# Mutating a nanobody against a Methanothrix glutaredoxin domain-containing protein

The target was a glutaredoxin domain-containing protein from Methanothrix.

Target sequence: MMERRALPGQILREDKMRKNILYAKRDCENGKRLARLLERAKLKFEKRDLESNEAISQLKSLGICSITSPVLLMDDNPIRFLDSSCFRTIGDKDLLAMIR

Starting nanobody, numbered sequentially rather than by an antibody scheme: QVQLVESGGGLVQAGGTLKLSCAASGSISSFALMAWYRQAPGKQRELVASITDDGKTTYADSVKGRFTISKDNAENTLYLRMNSLKPEDTAVYYCKALQREGYIYIQYWGQGTQVTVSS

This is the structural model for those sequences.
């Protein structure tokens, strides 16, 4: 058994698991595109309904106020997020490289 | 990795003034935006004020005319001057910095500083 000790407030490298949350409207094609790419990259993620009061409140509390479906939150240290403006110009190969 | 450390919180009577500081471990001139947020007990974190890299400011309606956000690029420090404090301003205040790299936004948050306004 290998034991690694985290400093207070830190995540051990071996237990590092980026928390990915995909916020999307129910019938959002770009949200489905991101979900497929996350699955192809074998990244775990949670889906949330972007129009729910809880999801909107969470995004606003994180400072994401101009909310357009989809939003991908990558809860690493530091927190990173990708918004929908990329879908007009970025192909799947490049988008996959950005989320991995 | 950028670190943000808030200071200047404390206990103050209604009508009082406090000045919060947020020291960054790196250059703040490279951030697209810096901001103050606050979270009162049992409530969601909310935006208080923001400042862009070119100096444009925004304020929550509840603090307009009372609070002033500013920054000092030479000292890598963000400030919030809070005048005419009310009990409703009681909260933990957090510093945020936003960096943009193409289509990816990167957020840095401080640990927060407690502000308590007594009646």
């Amino acid at each position: 058994m290998m034991e690694r000790r985290a400093l207070p407030g830190q995540i051990l490298r071996e237990d590092k698991m980026r928390k990915n949350i995909l916020y999307a409207k129910r019938d959002c094609e770009n949200g489905k595109r991101l979900a497929r790419l996350l699955e192809r990259a074998k990244l775990k993620f949670e889906k949330r309904d972007l129009e729910s009061n809880e999801a909107i409140s969470q995004l606003k509390s994180l400072g994401i106020c101009s909310i357009t479906s989809p939003v991908l939150l990558m809860d690493d240290n530091p927190i990173r997020f990708l918004d929908s403006s990329c879908f007009r110009t970025i192909g799947d190969k490049d988008l996959l490289a950005m989320i991995r | 990795q950028v670190q943000l450390v808030e200071s200047g919180g404390g206990l103050v009577q209604a009508g009082g003034t406090l000045k919060l500081s947020c020291a960054a471990s790196g250059s703040i001139s490279s951030f697209a935006l810096m901001a103050w947020y606050r979270q009162a007990p049992g409530k969601q974190r909310e935006l208080v004020a923001s400042i862009t890299d070119d100096g444009k400011t925004t304020y929550a309606d509840s603090v307009k005319g009372r609070f002033t956000i500013s920054k000092d690029n030479a000292e890598n420090t963000l400030y919030l001057r809070m005048n005419s404090l009310k009990p409703e301003d009681t909260a933990v205040y957090y510093c945020k910095a936003l960096q943009r790299e193409g289509y990816i936004y990167i957020q840095y948050w401080g640990q927060g500083t407690q502000v308590t306004v007594s009646s």

Every structure and binding outcome described here was computed, and none was measured.

## 1. Y103L/Q107Y

The paired CDR3 mutations Y103L/Q107Y were predicted to stabilize the complex. Binder Y103 had rested against target S85, C86, I90 and M98 and hydrogen-bonded to T89. Leucine kept only the three largely nonpolar partners, C86, I90 and M98.

At binder position 107, tyrosine gave up glutamine's hydrogen bond to the target L62 backbone. It kept the contact with target F81 and the backbone bond to I79, and added packing against G63, I64 and I79. Elsewhere, binder E101 gained a salt bridge to target R80, binder I104 reached target M74, and binder L98 left target F81. Better nonpolar packing may explain the gain, though neither mutation could be credited alone. This variant became the working design.

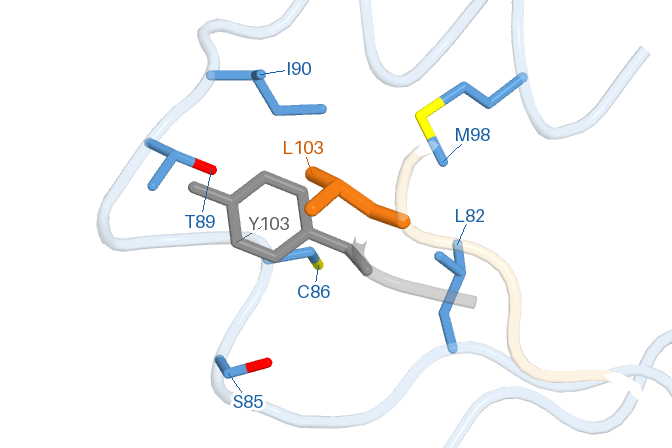
Y103L beside target C86, T89, I90 and M98, with the old side chain in gray, the new one in orange and target residues in blue. The close-ups each come from a single predicted structure, whose polar contacts are dashed; the description keeps to bonds found in a majority of the models.

## 2. E101L/Y105M

The variant E101L/Y105M underperformed badly in silico and was dropped. Leucine at binder position 101 could not replace the salt bridge to target R80 and found no lasting partner. Binder M105, like the tyrosine before it, lay against target F81 and D83 and paired with the F81 backbone. Binder I104 lost contact with target R80, while framework W109 gained one with target L62. The losses around R80 were a plausible cause, but methionine could also have contributed.

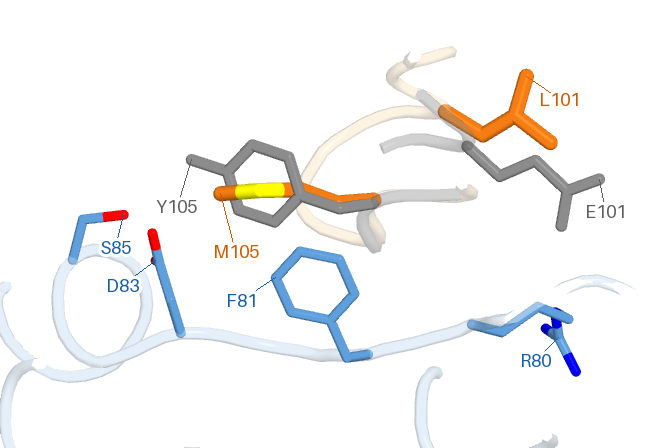
E101L/Y105M with target R80, F81, D83 and S85.

## 3. I104L

I104L was computed to be strongly unfavorable. Binder I104 had touched target M74, R80, L82 and M98, whereas leucine reached neither methionine. The salt bridge from binder E101 to target R80 also disappeared, and new framework contacts from Q44 and W109 to target S57 and L62 evidently did not compensate. Leucine is the same size as isoleucine but branches farther from the backbone, so shape probably mattered here. The working design kept I104.

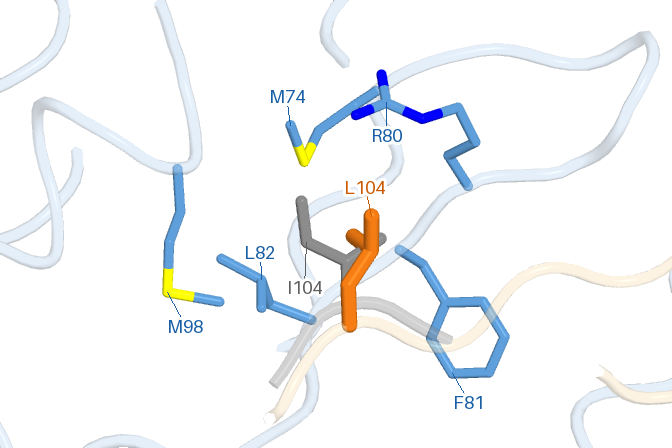
I104L among target M74, R80, L82 and M98.

## 4. I106T

I106T was predicted to be highly damaging and was not kept. Binder I106 had packed against target P78 and R80, but with threonine the nanobody could not be placed reliably on the target, so there were no new contacts to interpret. Threonine is shorter and carries a hydroxyl, which may have made it a poor cover for the proline ring and the arginine's hydrocarbon stem.

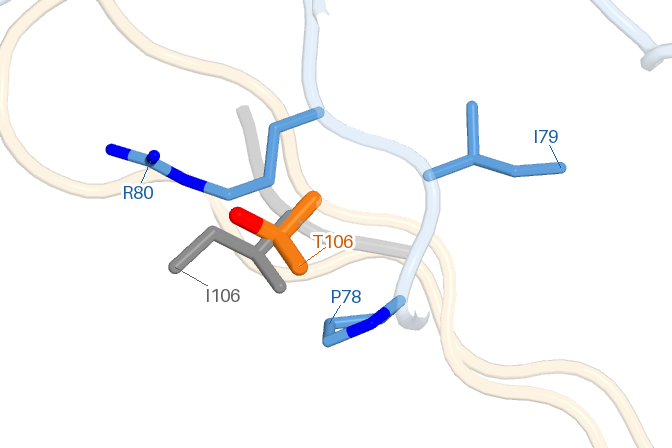
I106T near target P78, I79 and R80.

## 5. Y107I

With Y107I, the nanobody was expected to be a stronger binder. Isoleucine preserved the backbone hydrogen bond to target I79 and the packing against G63, I79 and F81, although it did not reach I64 in this model. Binder W109 also settled against target L62. A compact side chain branched at its beta carbon favors an extended backbone, which may have suited the pairing with the target strand. I107 joined L103 in the working design.

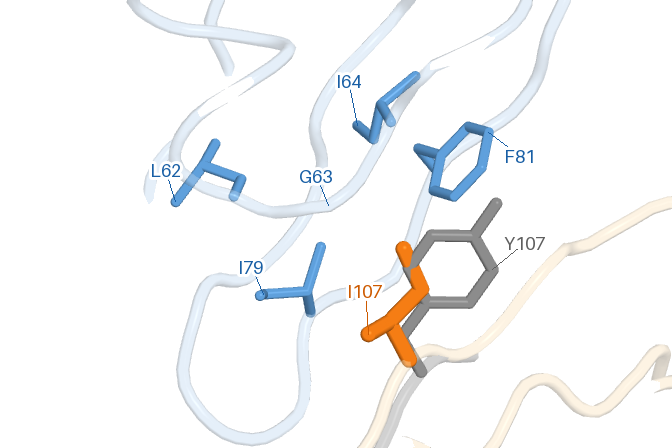
Y107I alongside target L62, G63, I64, I79 and F81.

## 6. L103P

L103P was predicted to destabilize the complex, so leucine stayed. Proline retained the contacts with target C86, I90 and M98 and even added L82, leaving the result unexplained by contacts. Its ring restricts the backbone and may have strained the CDR3 loop.

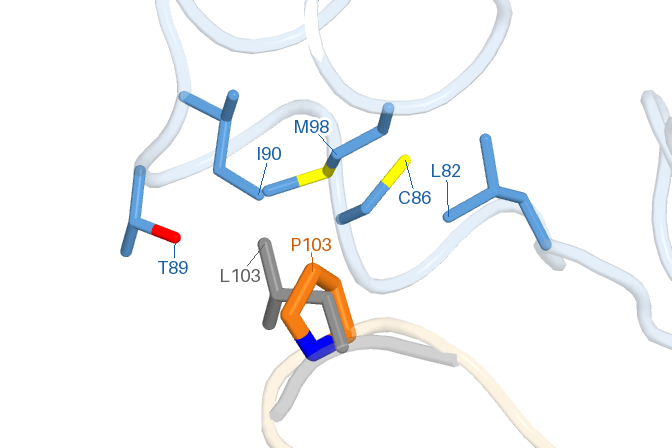
L103P next to target L82, C86, I90 and M98.

## 7. Y105G

The Y105G variant underperformed the working design in silico and was set aside. Glycine still made the backbone hydrogen bond to target F81, but had no side chain to lay against F81 and D83. A new salt bridge from binder R100 to target D83 was apparently too little to offset the lost packing or the added flexibility.

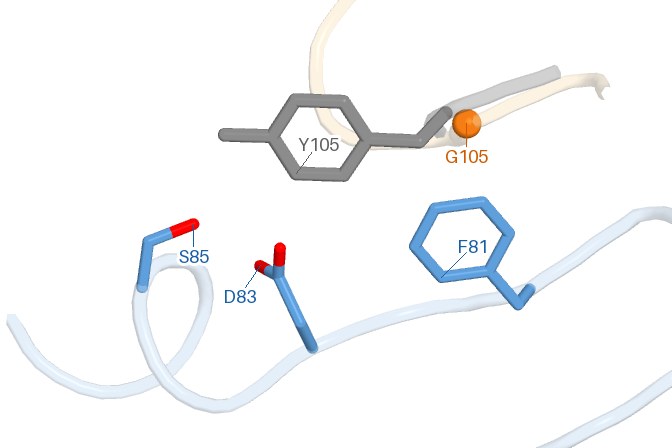
Y105G with target F81, D83 and S85.

## 8. I107H

For I107H, the computed effect was very unfavorable. Isoleucine had fitted against target G63, I79 and F81, whereas the histidine variant gave no trustworthy binding arrangement. A polar ring may have been a poor match for this mostly nonpolar patch. Binder I107 was retained.

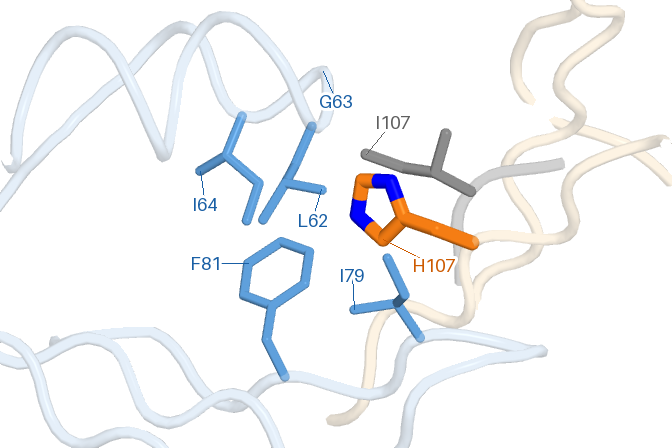
I107H near target G63, I64, I79 and F81.

## 9. Y105L/I107F

Combining Y105L/I107F gave what was expected to be a much weaker binder, and neither mutation was carried forward. Binder L105 still touched target F81 but no longer D83. Binder F107 kept isoleucine's partners and added target I64. Both positions held their backbone hydrogen bonds, but binder W109 lost its bond to the target L62 backbone. Either loss could have mattered, and the two mutations' effects could not be separated.

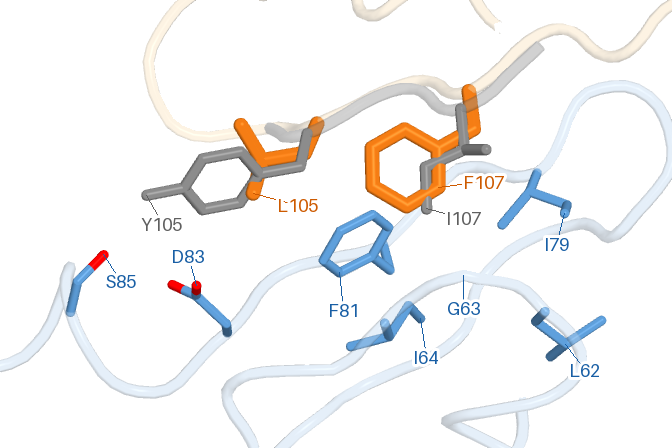
Y105L/I107F with target L62, I64, I79, F81 and D83.

## 10. I106M

I106M was computed to be unfavorable, leaving the working design unchanged. Methionine contacted target P78 and R80 just as isoleucine had, but its neighbors suffered: binder I104, Y105 and I107 lost contact with target M74, D83 and G63, respectively. The stiffer, branched isoleucine may have helped to hold this whole stretch in position.

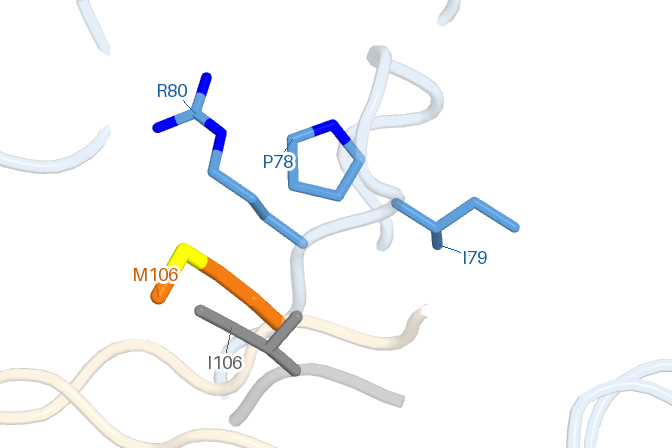
I106M beside target P78, I79 and R80.

## 11. I104L

I104L, now made in the design carrying I107, was predicted to be damaging, though less severely than before. Leucine again kept target R80 and L82 and lost M74 and M98. Binder Y37 touched target G63 in place of binder I107, and framework W109 lost its hydrogen bond to target L62. Losing the same methionines in both backgrounds supported the idea that isoleucine's shape suited this site, and I104 remained.

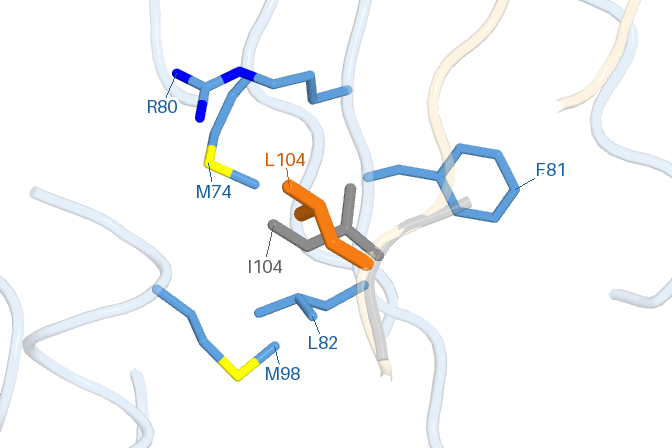
I104L with target M74, R80, L82 and M98.

## 12. I104Y

I104Y was predicted to destabilize the complex greatly and was discarded. Tyrosine touched target M74, L82 and M98 and added a hydrogen bond to the M98 backbone, but lost isoleucine's packing against R80. Reaching the methionines was therefore not sufficient. The long, flat ring probably fitted the site less well than a compact aliphatic group.

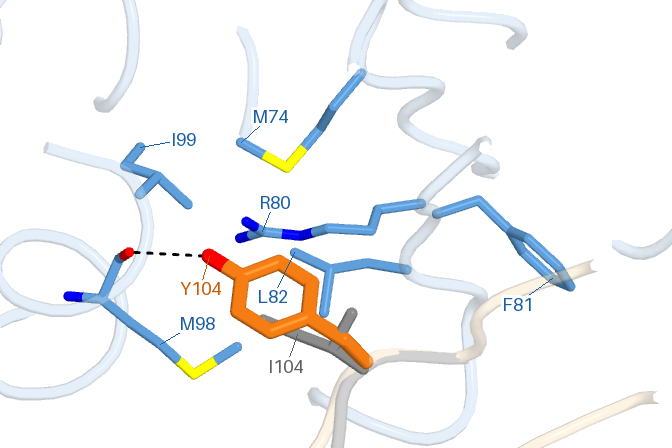
I104Y among target M74, R80, L82, M98 and I99.

## 13. L103A/I104A

In silico, L103A/I104A underperformed by a wide margin. Binder A103 kept target I90 and M98 but lost C86, while binder A104 only grazed target F81, L82 and M98. Farther along, binder Y105, I107 and W109 lost interactions with target D83, G63 and L62, respectively, although binder Y37 picked up G63. Two methyl groups probably left too much of the hydrophobic patch uncovered. Both larger residues were kept.

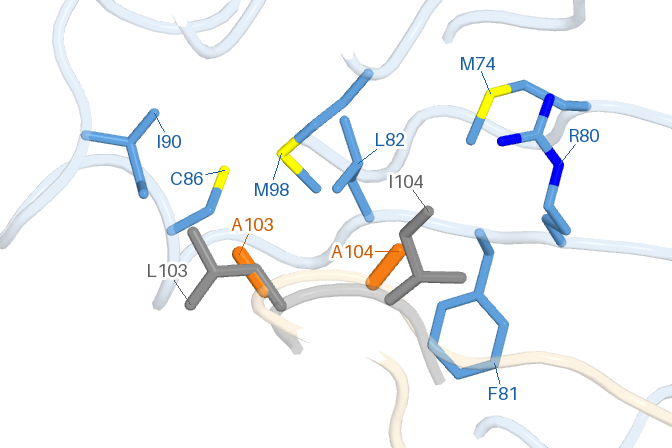
L103A/I104A with target M74, R80, L82, C86, I90 and M98.

## 14. E101M

The E101M variant was expected to be a weaker binder and was not adopted. Binder E101 made only marginal contact with target R80 in this comparison, and methionine had no consistent partner. Because the glutamate formed a salt bridge with R80 in other models, lost charge attraction was a reasonable explanation.

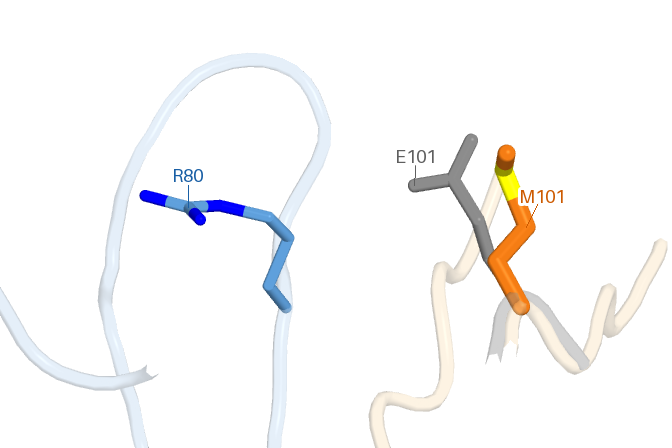
E101M and target R80.

## 15. Y105K

Y105K was predicted to be advantageous. Lysine preserved tyrosine's backbone hydrogen bond to target F81 and its packing against F81 and D83, and added a salt bridge to D83. Its hydrocarbon chain seemed to stand in for the ring while delivering a positive charge to the acid, something glycine, methionine and leucine could not offer. K105 entered the working design.

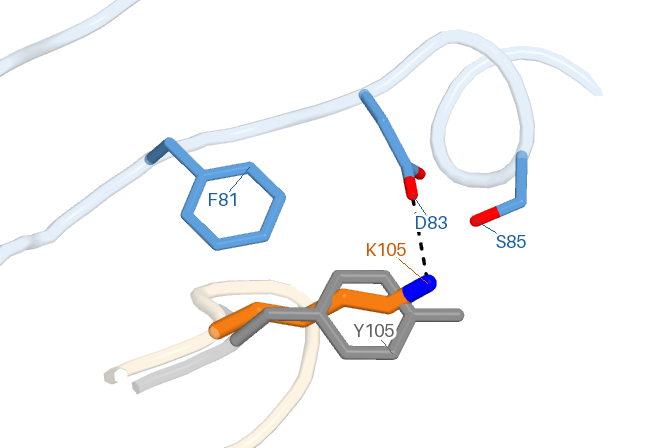
Y105K beside target F81, D83 and S85.

## 16. I106E

The computed effect of I106E was unfavorable, and isoleucine was retained. Glutamate stayed against target R80 and formed a salt bridge with it, but lost P78. Meanwhile, binder E101 lost its own bridge to that arginine. The variant appeared to have swapped one ion pair for another while giving up nonpolar packing.

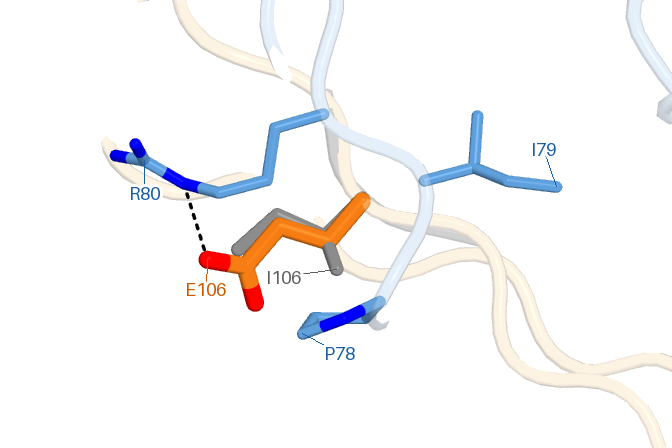
I106E with target P78, I79 and R80.

## 17. I107L

I107L underperformed in silico and was rejected. Leucine kept the backbone bond to target I79 and the contacts with G63, I79 and F81, but missed I64, which isoleucine reached in the current working design. Binder K96 also left target G63, while binder L98 gained target F81. As at position 104, moving the branch point may have spoiled the fit.

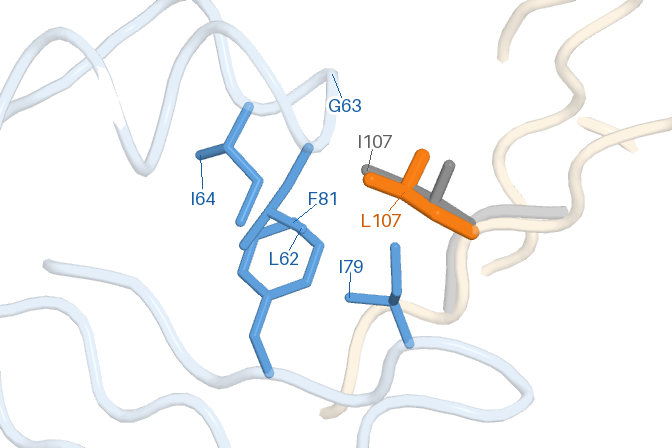
I107L near target G63, I64, I79 and F81.

## What the predictions favor

The best design carried Y103L/Y105K/Q107I. It was expected to be a much stronger binder than the starting nanobody, and its interface was predicted with confidence.

Final sequence: QVQLVESGGGLVQAGGTLKLSCAASGSISSFALMAWYRQAPGKQRELVASITDDGKTTYADSVKGRFTISKDNAENTLYLRMNSLKPEDTAVYYCKALQREGLIKIIYWGQGTQVTVSS

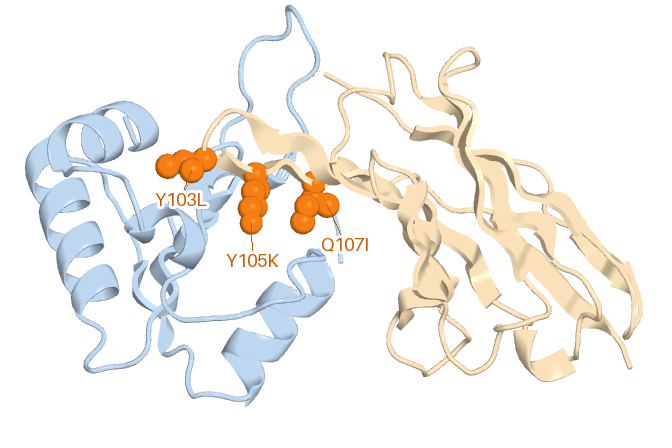
The final complex, with the target in pale blue, the binder in pale orange and the side chains that differ from the start as orange spheres.

The predictions favored a CDR3 lying along the target strand, with binder positions 105 and 107 making backbone hydrogen bonds to target F81 and I79. At the edge of this segment, binder Y108 covered target P78, and binder K96 and W109 hydrogen-bonded to the backbone of target G63 and L62.

Aliphatic side chains supplied much of the packing. Binder L103 covered target C86, I90 and M98, although its advantage over tyrosine was never isolated. Isoleucine was preferred at binder position 104 against target R80 and L82 (and, in some models, M74 and M98), at 106 against target P78 and R80, and at 107 against target G63, I64, I79 and F81. Two complementary charges completed the interface: binder E101 opposite target R80, and binder K105 opposite target D83.

In the binder, the predictions argued against proline at 103, glycine at 105, alanines at 103 and 104 together, and loss of the acid at 101. They also disfavored leucine or tyrosine at 104, polar residues or methionine at 106, and histidine or leucine at 107. Side-chain shape appeared to matter alongside hydrophobicity, and a charge introduced by mutation was favorable where it preserved the existing packing.